Designing an antibody against a Vibrio ribosomal subunit interface protein

This site poses a problem of mixed chemistry: greasy and aromatic side chains lie among serines and a glutamate, so a binder must cover nonpolar surface while satisfying polar groups. The target is a ribosomal subunit interface protein from an unclassified Vibrio, possibly a single domain of it. All structures and outcomes here are computed predictions, untested by experiment.

Target: MKITSKNIEITPSMVELIEEKVAHINHYFPYVESSTCHIVYHASYGEFDVDLNVHVEQQSFFVKHSSISFHSAVIESFHALEHKLEKNKTKHSIKHQNHHVHTDTDTDTDTDTDTDTDTDTE

Starting antibody Fv: VH: QVHLEESGGGLVKPGGSLRLSCVASGFIILDQGMSWIRQAPGKGLEWLSYIQFGVKEPSNADSMKGRFTISRDNARSSLYLQVHSLRVEDTAVYYCARDKDPFSPDVGVLAHWGQGTLVTVSS VL: QSALTQPPSASGTPGQRVTISCSGSSSNIGKRGAHWYQQLPGTAPKLLIYSDNKRPSGVPDRFSGSRSGTSASLAISGLRSEDEADYYCAAFGSGDTPYVFGTGTKVTVL

Predicted complex (target, then binder):
């Protein structure tokens, strides 16, 4: 994962936390092709923005979360990313079953406290 | 073992300037949130300034907020407080402190404190 | 309000329970909780309780904390003479002054 920042230097401890979460994503979503993380520190109000952008085949997934806790901003962004990737994994599985009779429909009833809203899959 | 030692206090005339230092050991100072707190004789604690992990110096716009400028030098394992235009009411013990863990959800927790350095502002 | 409000003093005899209140707002204690520091005479402050009710290693379990809405409370059970100190609550807030201390409470052991 490419990590960039504004108004804050990227420290080894920041990289370690982010790489731990990237390792989790790569384990459960091995078809992720590329990923970027952009961190902005806003000194005037003491918050971190953590922006994640992930490419899967011909699709891009973007999430952004803000918090006064760097840990919370990272965790919430990766949680939101994982949620989006899980919905795509379900669509990917359904797409590859095109030669079988299958009547299941995916229902999403979950919402998270992120700053970015995205499409529901039905 | 985390250790913080403040220095640079002493007697200063009103209108002067002073640079306080805090030498850190047992951790990488750039990796932690750090604070300066003061306590006037017989008075309570007053938070003065905070520097976020991964920040060496605030921007010029941020550093112009009041008479106190916080910075650090990772190579010297040191946190600094520059105090400008000193007044008699700035007489206090000045403490440096480190956050408990910048990578936990618990924020604003000053887990490690130095023993303080006394600044006396008098004619 | 830039400072959290605490009673200026509290007292008790050895073995009693003493409580200290701390009043804040929805933007500080209500949002992020409260922390407590002990300052023994002539010493630096020491973290006593964090995030409402968590004790760091080495703090006896006779010290406990709680929060209700925008107010926090520190309790000292089994009061001892070595507990005679100043106690400060603190909170991480928002805006230009993100960190605030309480006004302080002197605990006297009678």

Numbering runs sequentially along each chain. Binder residues are marked heavy or light, and each step is compared with the parent sequence, the best design so far.

Step 1. Heavy F103 rests on target S13, M14 and F70, and heavy V107 on target I68 and S69. What do F103→G and V107→G do?

Result: The pair is predicted to impair binding. No reliable pose emerges, perhaps because glycines remove packing surface and loosen CDR-H3.

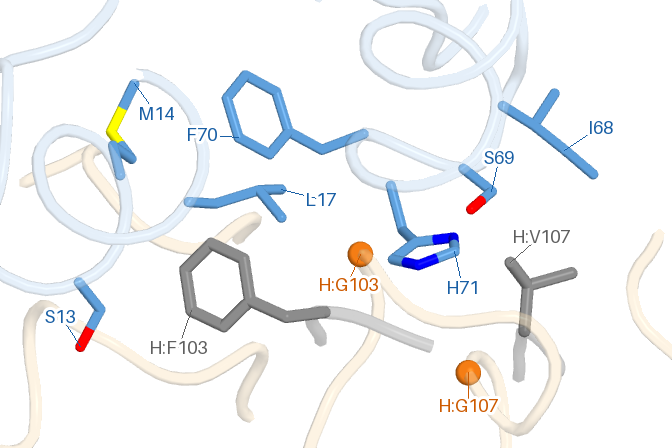
Heavy F103→G and V107→G near target M14, I68 and F70, with old side chains gray, new ones orange and target residues blue. Dashes in these pictures mark polar contacts in a single prediction; the description keeps to bonds found in a majority of the models.

Step 2. Heavy S104 hydrogen-bonds through its backbone to target S69, and light D96 grazes target S44. How do S104→T and D96→F fare?

Result: They are predicted to improve binding, and both enter the parent sequence. Threonine keeps the bond, while phenylalanine lies against target S44. Added packing may help, though neither replacement is tested alone.

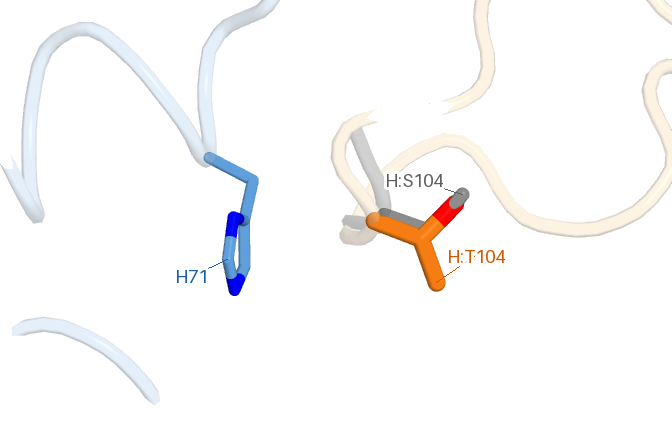
Heavy S104→T with target H71.

Step 3. In CDR-H2, heavy F53 contacts target M14, F48 and F70, and heavy G54 shares a backbone hydrogen bond with target E9. What follows from F53→D and G54→A?

Result: The variant is predicted to bind far worse, with no dependable pose. A charge in that greasy patch is probably costly, and alanine may crowd the backbone pairing.

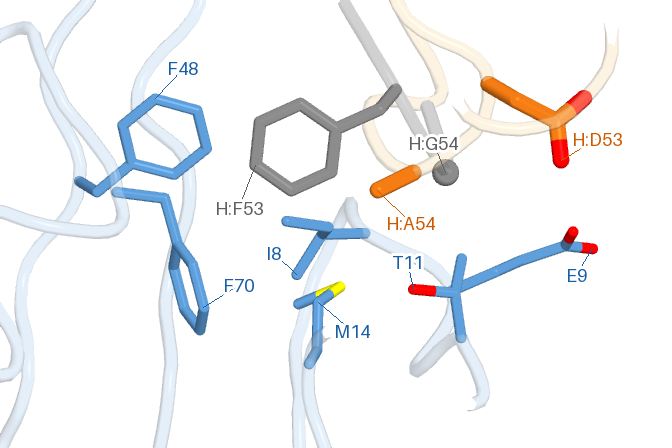
Heavy F53→D and G54→A with target E9, M14, F48 and F70.

Step 4. Heavy D31 brushes target T11 and S13, while heavy G54 bonds to target E9. What about D31→I with G54→R?

Result: These replacements are predicted to weaken binding greatly, leaving the pose uncertain. Arginine may not fit, and isoleucine offers the target's hydroxyls no partner.

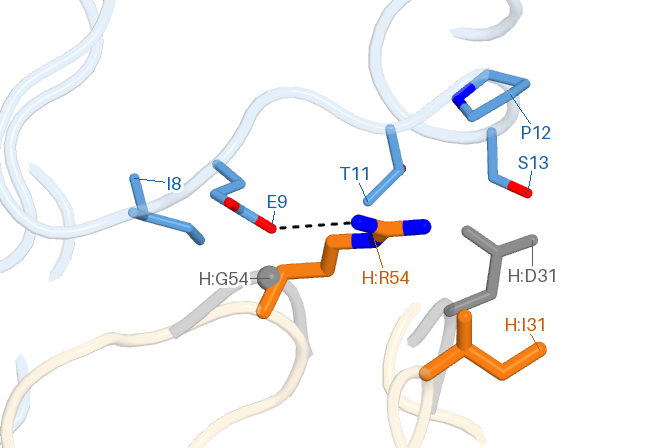
Heavy D31→I and G54→R with target E9, T11 and S13.

Step 5. Heavy L30 just reaches target E9, and heavy T104 bonds to target S69. What do L30→K and T104→H bring?

Result: The variant comes out behind in the prediction. Lysine finds no lasting contact; histidine keeps the backbone bond, but the pose moves, possibly to accommodate its ring.

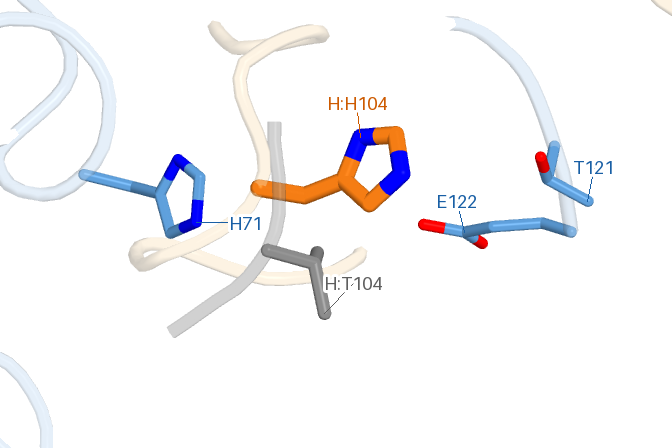
Heavy T104→H with target H71, T121 and E122.

Step 6. Heavy G54 pairs with target E9, and heavy E57 skims target A43. How do G54→I and E57→F compare?

Result: They are predicted to impair binding severely. No trustworthy pose forms; branched isoleucine may distort the loop, though phenylalanine could share the blame.

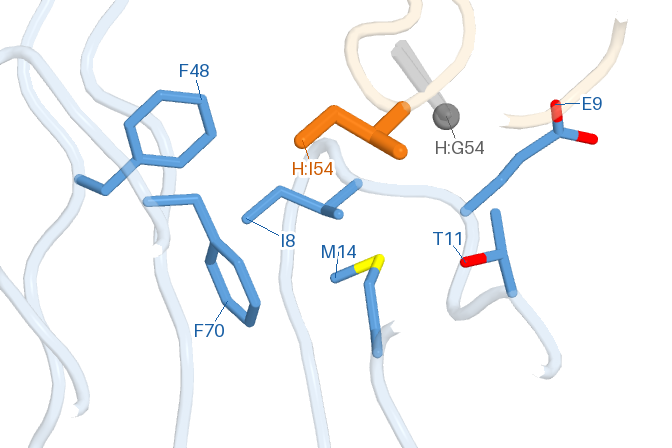
Heavy G54→I with target I8, E9 and M14.

Step 7. Heavy G54 and T104 make backbone bonds to target E9 and S69, respectively. What happens with G54→Q and T104→I?

Result: This variant falls far behind in the prediction, without a settled pose. Side chains may matter to these bonds by shaping the loops.

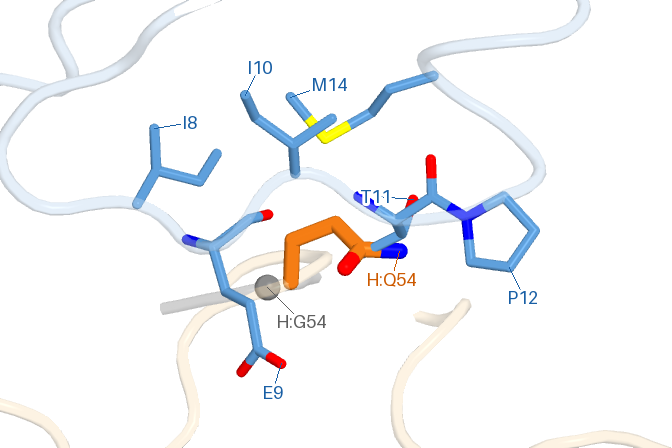
Heavy G54→Q with target E9, T11 and M14.

Step 8. Light R32 leans on target I68. What does R32→K do?

Result: Predicted binding is about the same, and the parent sequence stays. Lysine also meets target I68, suggesting that either long side chain supplies the packing.

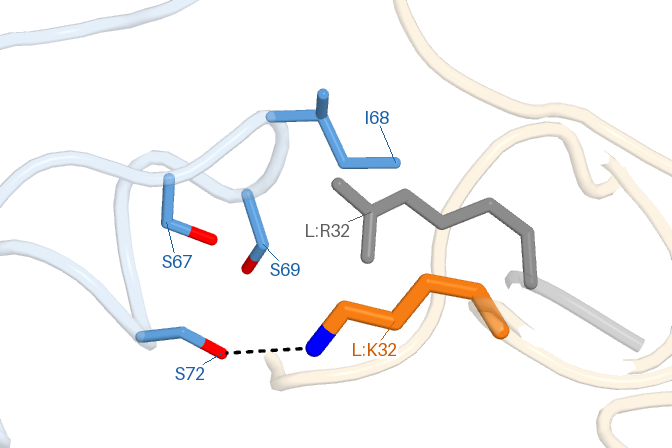
Light R32→K with target S67, I68 and S69.

Step 9. Heavy G54 bonds to target E9, and heavy P105 sits against target H71. What comes of G54→S and P105→L?

Result: The pair is predicted to bind much worse, and cannot be placed reliably. Even serine may be too large, or losing proline may relax CDR-H3.

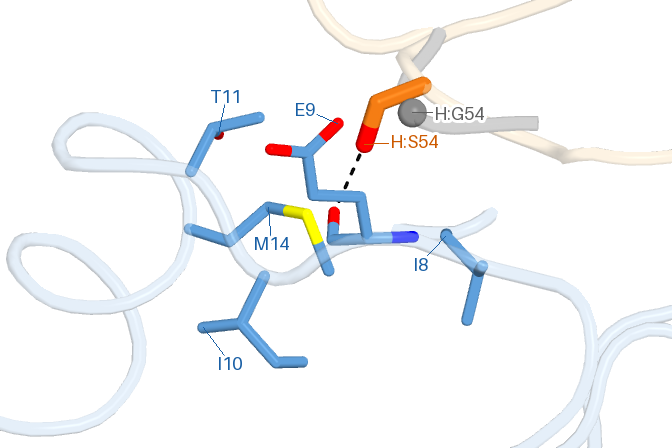
Heavy G54→S with target I8, E9 and T11.

Step 10. Heavy D31 lightly touches target T11 and S13, and heavy V55 contacts target I8 and Y41. How do D31→G and V55→P fare?

Result: They are predicted to weaken binding sharply, with no clear pose. Proline may bend CDR-H2 unfavorably, while glycine removes a polar partner.

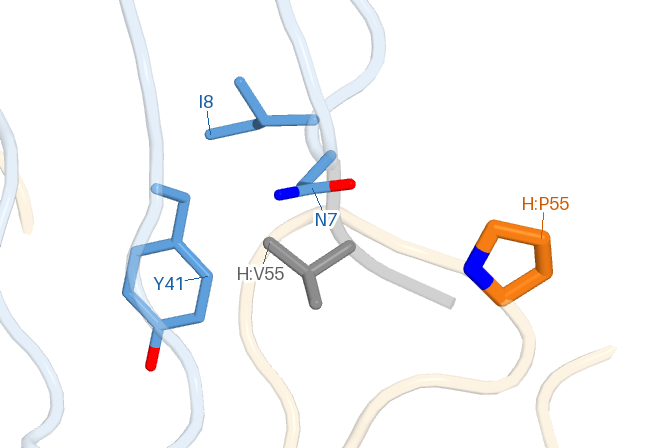
Heavy V55→P with target N7, I8 and Y41.

Step 11. Light F96 lies against target S44. What does F96→Y change?

Result: The prediction is essentially level, so phenylalanine stays. Tyrosine makes the same contact, its hydroxyl apparently adding little.

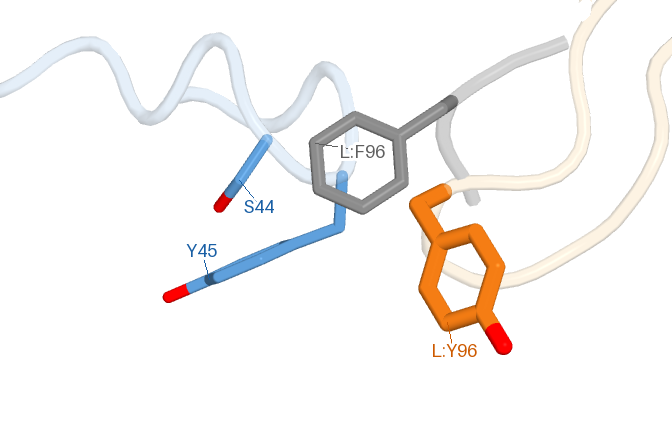
Light F96→Y with target S44 and Y45.

Step 12. Heavy G54 pairs with target E9, and heavy F103 covers target S13, M14 and F70. What about G54→M with F103→I?

Result: The variant is predicted to bind far worse, lacking a credible pose. Failure recurs whenever heavy G54 changes, suggesting a need for glycine's smallness or flexibility, although another replacement always accompanies it.

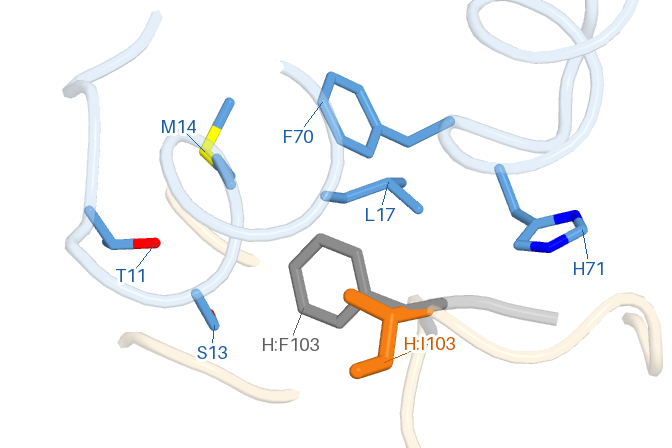
Heavy F103→I with target S13, M14 and F70.

Step 13. Heavy T104 has its backbone bond to target S69. What does T104→F do?

Result: It is predicted to impair binding. The ring meets target T117 in the repetitive tail, the pose shifts, and the bond disappears. Heavy P105 leaves target H71, and heavy V107 leaves target I68 and S69. As with histidine, bulk seems to displace the loop.

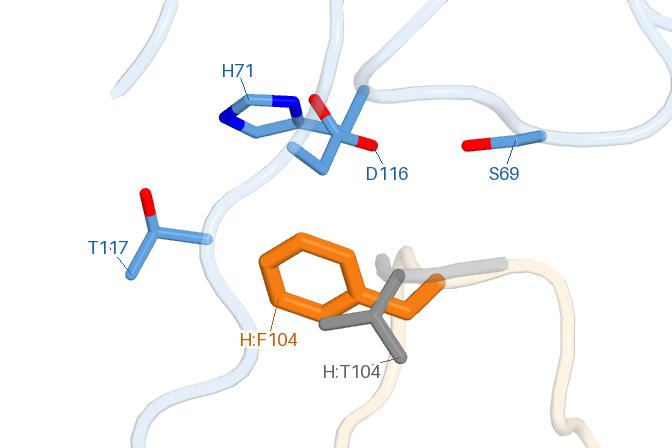
Heavy T104→F with target S69, H71 and T117.

Step 14. Heavy V55 contacts target I8 and Y41, and heavy P102 grazes target H71. What follows from V55→L and P102→L?

Result: The pair comes out behind in the prediction. Heavy L55 keeps its partners and heavy L102 reaches target S13, but the pose moves. Heavy F103 gains a backbone bond to target H71 while leaving target M14 and F70, and heavy T104 loses its bond. The lost contacts may outweigh the gains.

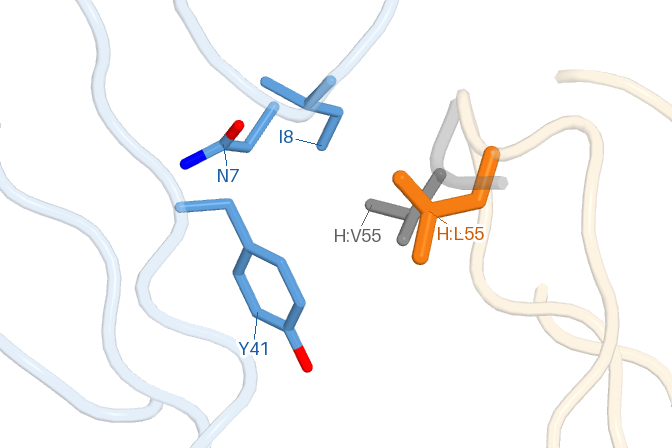
Heavy V55→L with target N7, I8 and Y41.

Step 15. Heavy F103 rests on target S13, M14 and F70; light T97 has no persistent contact. What do F103→L and T97→N bring?

Result: They are predicted to strengthen binding, and both join the parent sequence. Leucine meets target S13 and L17 and bonds through its backbone to target H71, while heavy T104 loses its bond. Asparagine makes no stable contact. Leucine may fit the helix better, but its effect is not isolated.

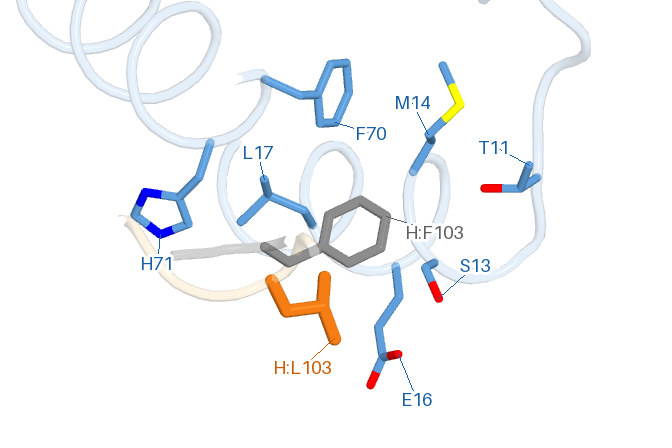
Heavy F103→L with target S13, L17 and H71.

Step 16. Heavy F53 touches target I8, M14, F48 and F70. How does F53→I fare?

Result: It comes out ahead in the prediction and is carried forward. Isoleucine retains target M14 and F48. Heavy L30 gains packing on target T11 and heavy P102 on target S13, while heavy Q52 hydrogen-bonds to the backbone of target I68. A smaller, still nonpolar side chain may let its neighbors settle closer.

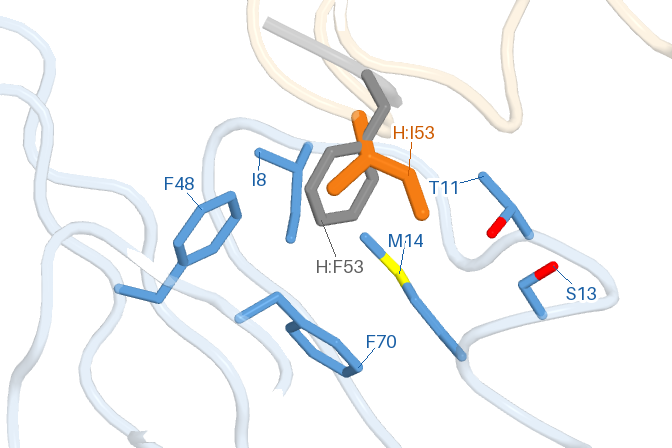
Heavy F53→I with target I8, M14, F48 and F70.

Step 17. Heavy L30 lies against target E9 and T11. What does L30→I do?

Result: Predicted binding hardly changes, so leucine stays. Isoleucine makes the same contacts, suggesting either shape fits.

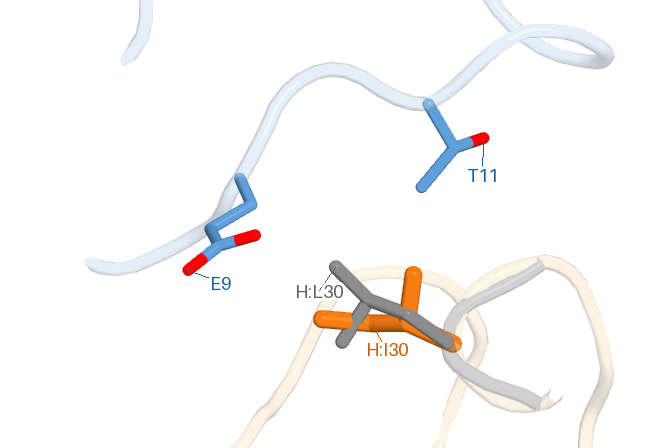
Heavy L30→I with target E9 and T11.

The best design comes from step 16 and carries heavy F53→I, F103→L and S104→T with light D96→F and T97→N. It is predicted to bind far better than the start, with a confidently modelled interface.

Final design: VH: QVHLEESGGGLVKPGGSLRLSCVASGFIILDQGMSWIRQAPGKGLEWLSYIQIGVKEPSNADSMKGRFTISRDNARSSLYLQVHSLRVEDTAVYYCARDKDPLTPDVGVLAHWGQGTLVTVSS VL: QSALTQPPSASGTPGQRVTISCSGSSSNIGKRGAHWYQQLPGTAPKLLIYSDNKRPSGVPDRFSGSRSGTSASLAISGLRSEDEADYYCAAFGSGFNPYVFGTGTKVTVL

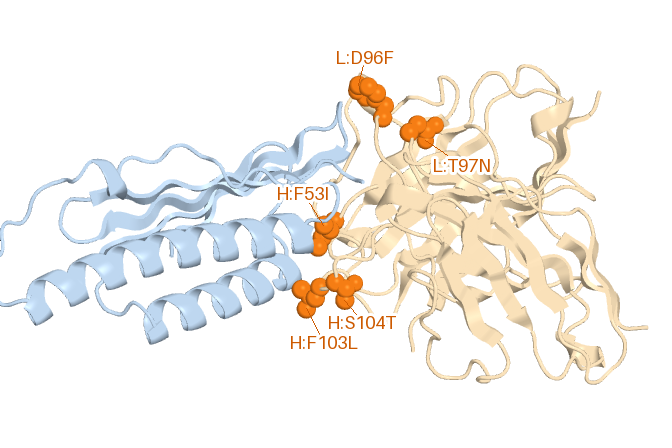
The final complex, with the target pale blue, the binder pale orange and side chains that differ from the start as orange spheres.

What does this target want from a binder? The predictions favor medium-sized nonpolar side chains at heavy 53, against target M14 and F48, and heavy 103, beside target S13. They favor retaining heavy G54 for backbone pairing with target E9, heavy K56 for a salt bridge to it, and polar heavy D31 and Q52 for hydrogen bonds. Heavy L30, V55, P102, P105 and V107 supply further packing, with light R32 and F92 covering target I68. Conservative replacements appear tolerated at heavy 30 and light 32 and 96.

The predictions disfavor a ring at heavy 104, where small threonine serves. On the less certain evidence of paired replacements, they also disfavor any side chain at heavy 54, a negative charge at heavy 53, proline at heavy 55, and stripping CDR-H3 contacts down to glycine.